# Changing a minibinder against a bacterial DSBA-like thioredoxin domain-containing protein

Target sequence: MVAVLNLASIADIFSVMNIDFKNPTIKFYFSFQCPYSYMTWEMLKSLLSNKVSVAPIEIGLFSQSNSKYNYQDIWAEPRWNRLIKDAAKLNIKITPPAKYVSGVTASRAIEAYGNINGIDYITSVFRGVFFSRIDISLQNALRLHLQSEGLDSSVLSTAIDQPETEKKANDQLLLWGHERIRTLPTVELNDERYCGFIDKSGLERFLRSELD

Starting binder: SRIARELRPALQRLRRHVHRGELSVEQARAVVAIARDDLMRVLATPGAEIDVDALAAQVRRMLSDIPGPTRDAIMRVVRPILEILRRFVRRLRS

Folding the sequences together gives this model.
Amino acid sequence: MVAVLNLASIADIFSVMNIDFKNPTIKFYFSFQCPYSYMTWEMLKSLLSNKVSVAPIEIGLFSQSNSKYNYQDIWAEPRWNRLIKDAAKLNIKITPPAKYVSGVTASRAIEAYGNINGIDYITSVFRGVFFSRIDISLQNALRLHLQSEGLDSSVLSTAIDQPETEKKANDQLLLWGHERIRTLPTVELNDERYCGFIDKSGLERFLRSELD
Amino acid sequence: SRIARELRPALQRLRRHVHRGELSVEQARAVVAIARDDLMRVLATPGAEIDVDALAAQVRRMLSDIPGPTRDAIMRVVRPILEILRRFVRRLRS
């Protein structure tokens, strides 16, 4: 009925008018096993360090901890050679991991590191997987890697001992279905989404259109 | 909705002025409150219209402590917001 459609449209308008004028929030949906998530994160970090916005930017980090990424499909020679070429164009060092590496342990600590330390944390974990070839599924190996990067590894140990971090990781799988995230990586800003890996200039244009 | 898709980028442009330090969070919220309150009045009053010129003048007065060139730039964002809302009301009644 027309009255129902009008109410939905009115509610939609008032929802948009509830815009948050404080710091912008970028939501980054990724997997630690996804090499294009790693490459996109390095691009995003580089763009943010060049002061795309004059205001502090909050970053929400959403890891797909139960990724079913098939390393054999990625490591097939033509596909991996393409990945290396793409990364070289971006000055990003990337190497194939030795084997499948679960991201569950690493994902449980993201919130414990917080907004600012979380940036350094996921950067270190990504580089552990794709540059240093650390088996991040092994708590001690991850902890020592974080220490070598100057991070407080006790935050990791504390987080993974808490049952609520496991529940949150499981709840994130339901969230991904609800949010209809179908592509990794996905960068969201102001309810707009930049899906997949394209290039640095495309990501920069997206960020500037939403921040400028 | 189509109008919401136009309104969101327009409000984001106003937010960018806040992030540049050109107006405060409270001033930006007040701009939206002026628009929201008039939209609510108009939706409750058959035949009423959003008077864009009157609301823009009200917003300009509220922003009187902002330097003239900066205020003019902000008003170039505010006026489209008001026009989008006026168009929304007209479509609801057509």

Every structure and binding outcome here came from computation, not from experiment.

## Variant 1: Positions 4, 19 and 32

A4->R, H19->Y and V32->L together were predicted to be neutral, so the starting design remained the incumbent. On the binder's first helix, R4 formed a salt bridge with target D12, while Y19 traded histidine's hydrogen bond to the target K22 backbone for one to N190. On the second helix, L32 kept target F21 but lost M17. Binder R15 also lost its bond to target N190, so gains and losses may have cancelled.

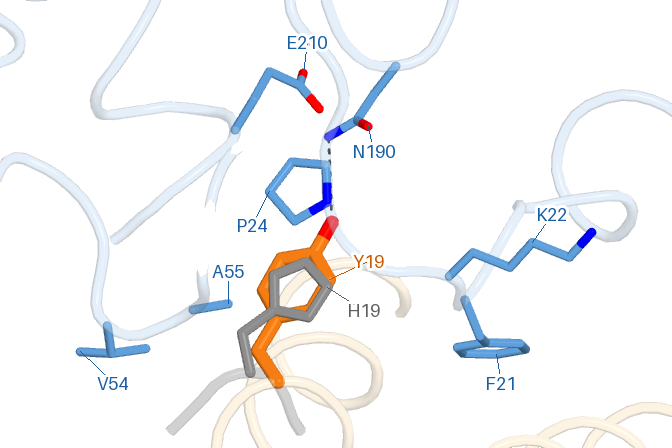
H19->Y near target K22, P24, A55 and N190, with the old side chain gray, the new one orange and target residues blue. Each close-up shows one of several predicted models, with close polar atoms joined by dashes; a bond that most other predictions lack is treated as absent in the text.

## Variant 2: Position 16

Versus the incumbent, R16->K was predicted to bind about equally well and was not kept. The arginine had hydrogen-bonded to the backbone of target S209 and D212, whereas the lysine only brushed S209 and E210. Retaining a positive charge beside this acidic end of the target may have mattered more than those particular bonds.

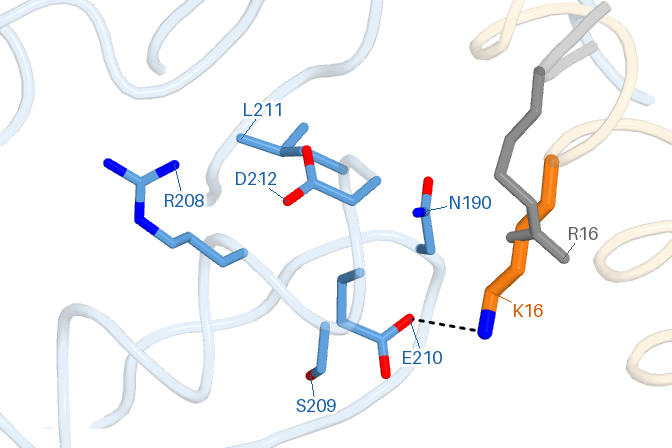
R16->K beside target S209, E210, L211 and D212.

## Variant 3: Positions 11 and 18

L11->W with V18->F probably left the binder much weaker, according to the model, and both were dropped. L11 had nestled among target V16, M17 and I19, and V18 had grazed target F21. The variant could not be placed reliably. Large rings may have crowded this face of the first helix, though neither change was tested alone.

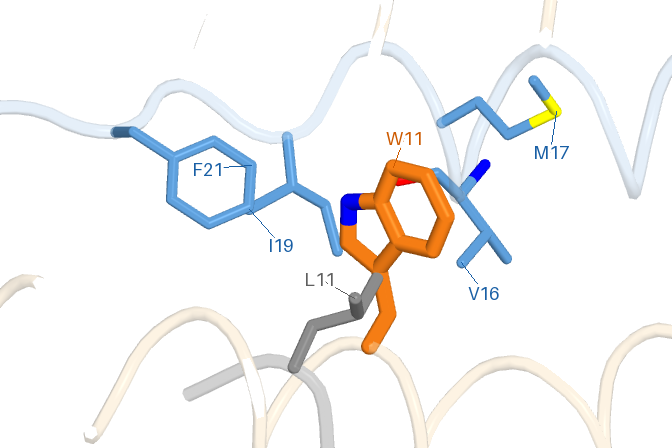
L11->W with target V16, M17, I19 and F21.

## Variant 4: Position 29

The computed result for R29->K was essentially unaltered binding, and the incumbent stood. Both side chains lay against target F21 from the second helix, presumably through their aliphatic stems. Lysine avoided arginine's close approach to the like-charged target K22, but it was still positive and brought no evident benefit.

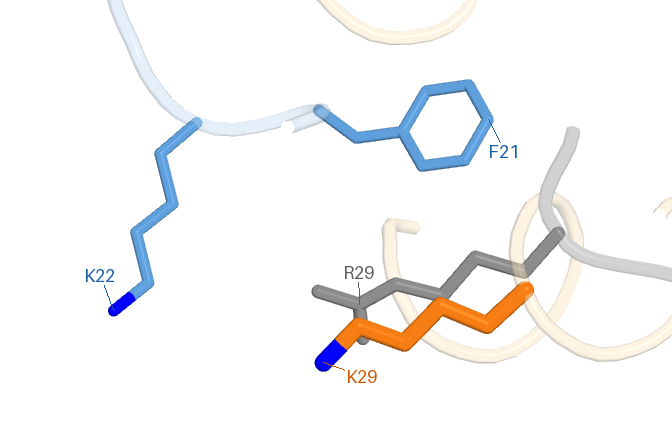
R29->K next to target F21 and K22.

## Variant 5: Position 39

L39->H was predicted to make a worse binder and was discarded. The leucine, on the second helix, had rested against target F14. With histidine, no trustworthy pose emerged, so new contacts could not be read. A polar ring was plausibly a poor substitute for an aliphatic side chain on this hydrophobic patch.

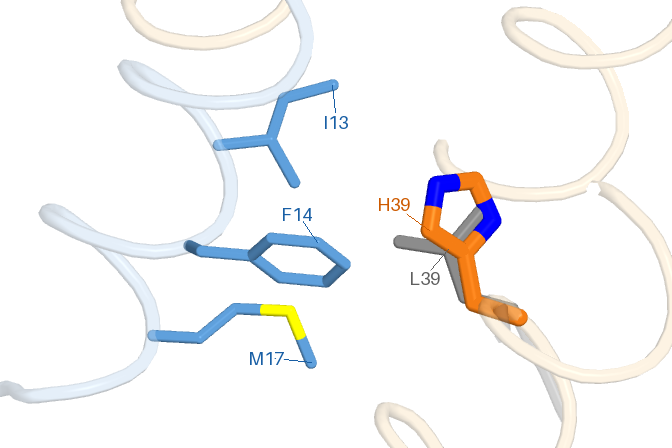
L39->H facing target I13, F14 and M17.

## Variant 6: Positions 28, 36 and 85

Against the incumbent, the combination of A28->V, R36->F and L85->Y was predicted to bind far more weakly and was rejected. A28 had touched target F21, R36 had lain across target F14 and M17, and L85 had reached M17 from the fourth helix. The variant's placement was uncertain. Each change added branching or a ring to an existing contact, suggesting crowding without identifying a culprit.

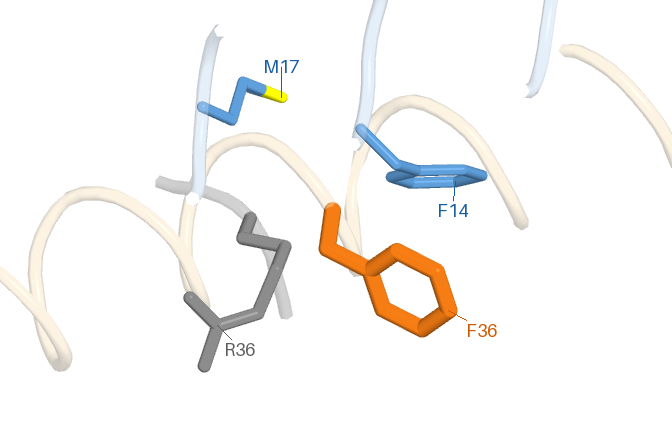
R36->F beside target F14 and M17.

## Variant 7: Positions 20 and 36

R20->I with R36->W weakened predicted binding, and neither was retained. Tryptophan kept target F14 and M17 and added I13. Isoleucine, however, could not reproduce R20's hydrogen bond to the target D212 backbone and merely skimmed V54. Nearby, binder H19 lost its bond to the target K22 backbone. Those losses may have outweighed the extra hydrophobic contact, or the tryptophan may itself have been unfavorable.

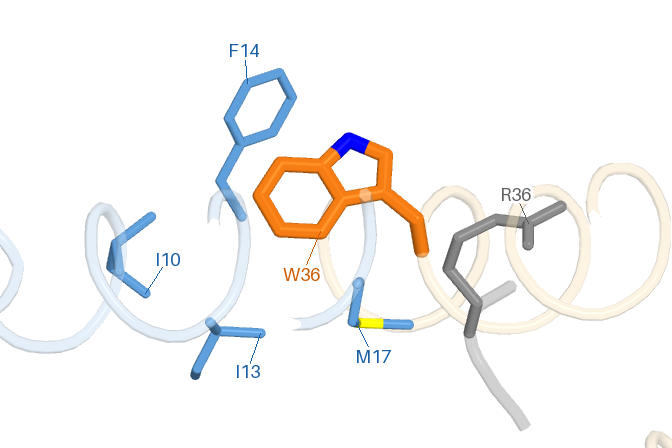
R36->W with target I10, I13, F14 and M17.

## Variant 8: Positions 16, 19 and 32

For R16->K, H19->Y and V32->L together, the computation gave tighter binding, and this variant became the incumbent. K16 preserved a hydrogen bond to the target D212 backbone. Y19 kept target P24 and A55, added L211, and bonded to N190 instead of K22, a role suited to a long ring tipped with a hydroxyl. L32 again touched only target F21.

All three changes had appeared in neutral variants, so the gain seemed to depend on the combination. Perhaps the smaller lysine let tyrosine reach target L211, which R16 had previously contacted.

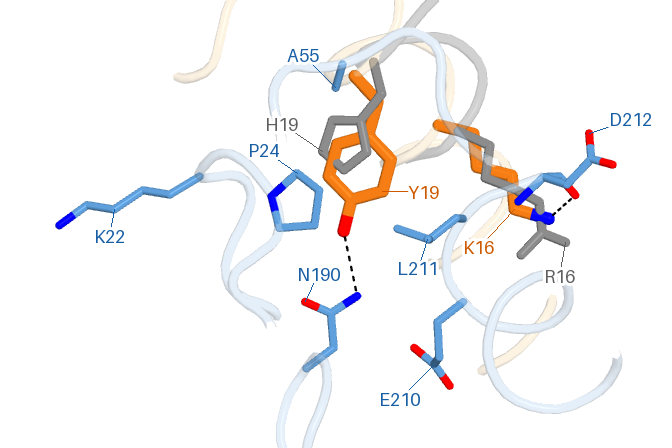
H19->Y and R16->K among target P24, A55, N190, L211 and D212.

## Variant 9: Position 4

A4->R was predicted to make a better binder and was carried forward. Alanine had scarcely reached the target, but arginine lay along target V16 and formed salt bridges with D191 and E192. Binder R8 also regained its salt bridge to D191. A long, positive side chain plausibly suited this acidic patch. In variant 1 the same arginine had paired with target D12, so its partners depended on context.

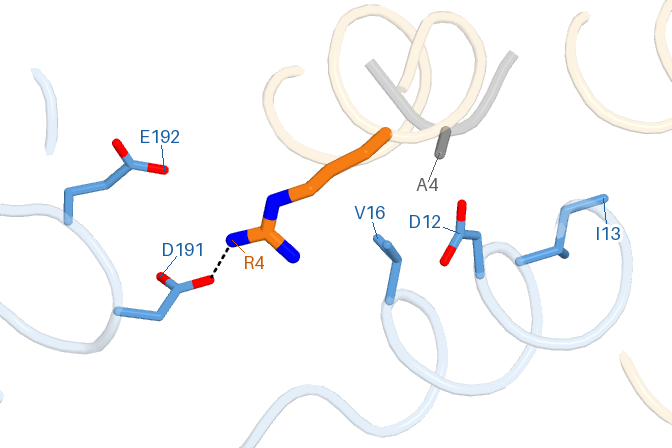
A4->R near target D12, V16, D191 and E192.

## Variant 10: Positions 16 and 36

Compared with the incumbent, K16->N with R36->Y was predicted to be much the weaker binder and was dropped. K16 had bonded to the backbone of target S209 and D212 and rested against E210, while R36 had contacted target F14. No dependable pose was found. Asparagine lacked lysine's reach and charge, and position 36 again received an aromatic ring; either could have been responsible.

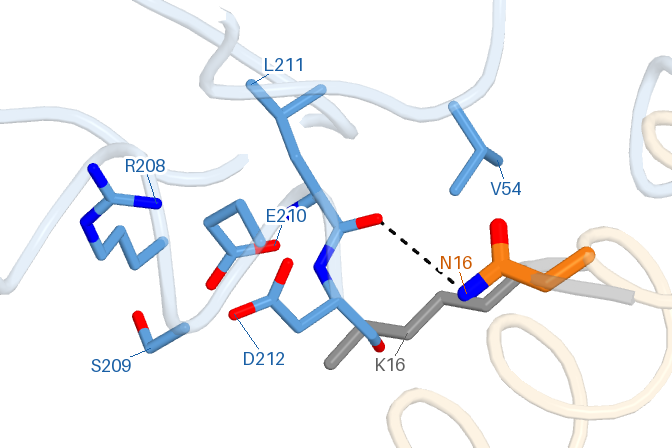
K16->N beside target S209, E210, L211 and D212.

## Variant 11: Positions 4, 16 and 35

R4->Q, K16->D and A35->S left predicted binding far weaker, so the incumbent stayed. Glutamine touched target D12 and V16, but the salt bridges to target D191 and E192 disappeared from both position 4 and binder R8. Aspartate lost lysine's backbone bonds and only grazed target V54, perhaps repelled by E210 and D212. Position 35 remained marginal to target M17. The charge changes were the likelier causes, though they were not separated.

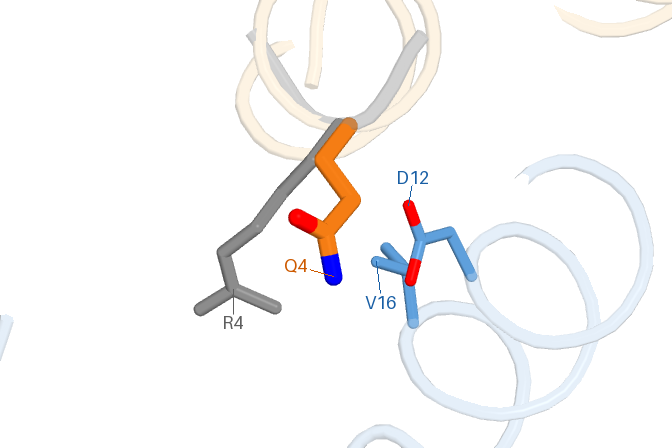
R4->Q near target D12 and V16, with the old binder laid onto the new pose.

## Variant 12: Positions 12 and 29

Computed binding was tighter for Q12->V with R29->E, and both entered the incumbent. Valine gave up glutamine's hydrogen bonds to target E210 and made only glancing contacts, while binder L11 gained target I19 and binder Y19 gained target N23. Glutamate kept the contact with target F21 and, unlike the earlier lysine, removed the positive charge near target K22, although no salt bridge appeared. Reduced repulsion or better seating of the first helix may have helped; the new contacts did not settle which.

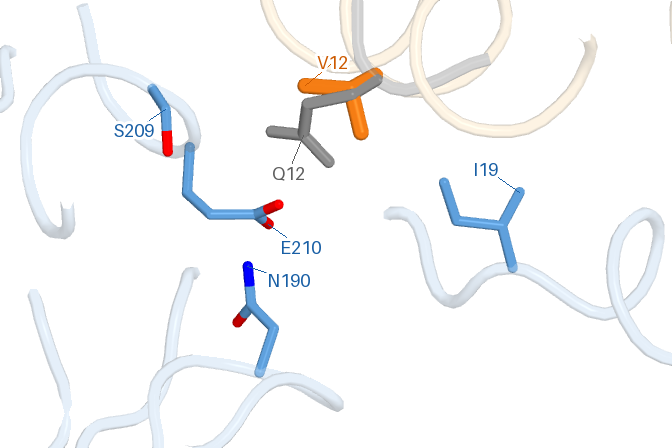
Q12->V with target I19, N190, S209 and E210.

## Variant 13: Positions 3, 19 and 32

I3->S, Y19->H and L32->V were predicted to make a far worse binder and were rejected. Serine kept target I13 but lost D12. Histidine returned to the target K22 backbone, giving up N23, A55, L211 and the N190 bond, while valine regained target M17. Binder R4 also lost its salt bridges. The result was consistent with Y19 and L32 being useful together, but the serine confounded that reading.

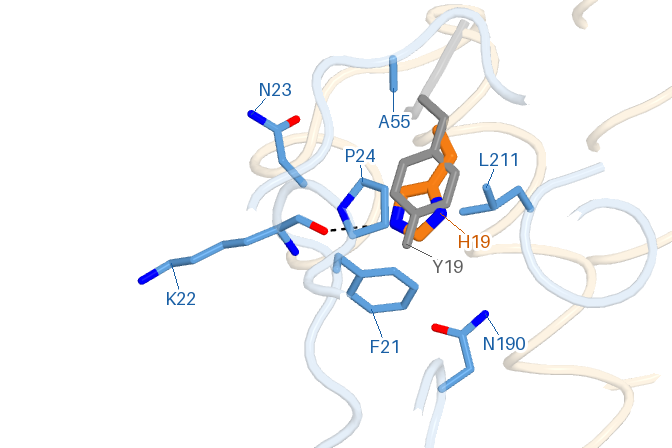
Y19->H among target K22, N23, P24, A55, N190 and L211.

## Variant 14: Position 3

Versus the incumbent, I3->F was predicted to bind about as well and was not adopted. Isoleucine had lain against target D12 and I13, whereas phenylalanine only brushed I13. Binder L7 picked up target I13, and binder R4 switched its salt bridging from target D191 and E192 to D12. Neighbors thus appeared able to compensate at this end of the helix.

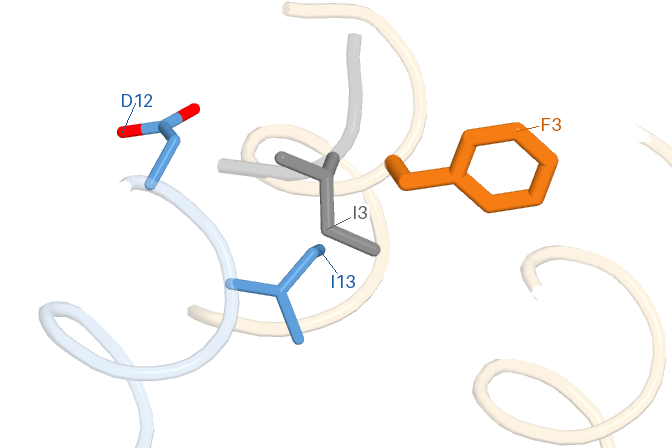
I3->F beside target D12 and I13.

## Variant 15: Position 4

R4->H left modelled binding about the same, and arginine was retained. Histidine made only faint contact with target V16 and E192 and lost the salt bridges. Those bridges were therefore apparently dispensable in this background, and the contacts did not explain why histidine matched a residue that had outperformed alanine.

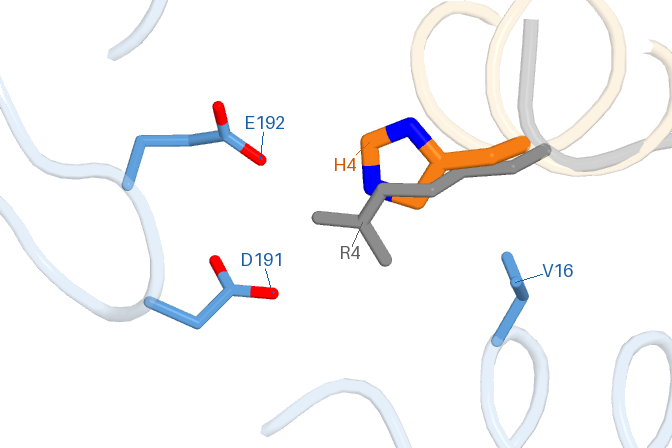
R4->H near target V16, D191 and E192.

## The final design

The best design was variant 12, carrying A4->R, Q12->V, R16->K, H19->Y, R29->E and V32->L. Its interface was modelled with confidence, and its predicted binding was far better than the starting design's.

Final binder: SRIRRELRPALVRLRKHVYRGELSVEQAEAVLAIARDDLMRVLATPGAEIDVDALAAQVRRMLSDIPGPTRDAIMRVVRPILEILRRFVRRLRS

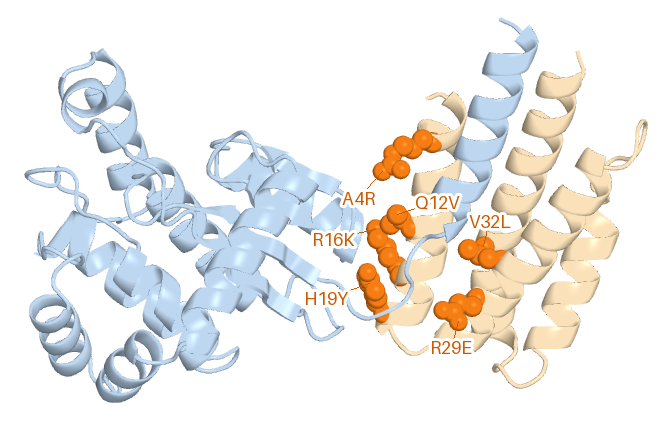
The whole final complex, with the target pale blue, the binder pale orange and side chains that differ from the start as orange spheres.

## What this target wants from a binder

The predictions favored hydrophobic coverage of the target's surface from I10 to F21. Binder L7 and L11 covered target V16; binder L14, V25, A28 and L32 surrounded target F21; and binder L39, M40 and L43 met target F14, with L85, F88 and L92 extending the patch. They disfavored histidine at binder position 39 and the bulkier combination at 11 and 18. Every variant with an aromatic residue replacing R36 fared worse, though always alongside other changes.

Toward the target's acidic D191, E192, E210 and D212, the predictions favored long, positive side chains: binder R4, R8, R15 and lysine or arginine at 16. Position 4 tolerated histidine, but variants with asparagine or aspartate at 16 did badly. Tyrosine at 19, reaching target P24, A55, N190 and L211, was favored in company with K16 and L32. So was valine at 12 paired with glutamate at 29, which avoided a like charge beside target K22.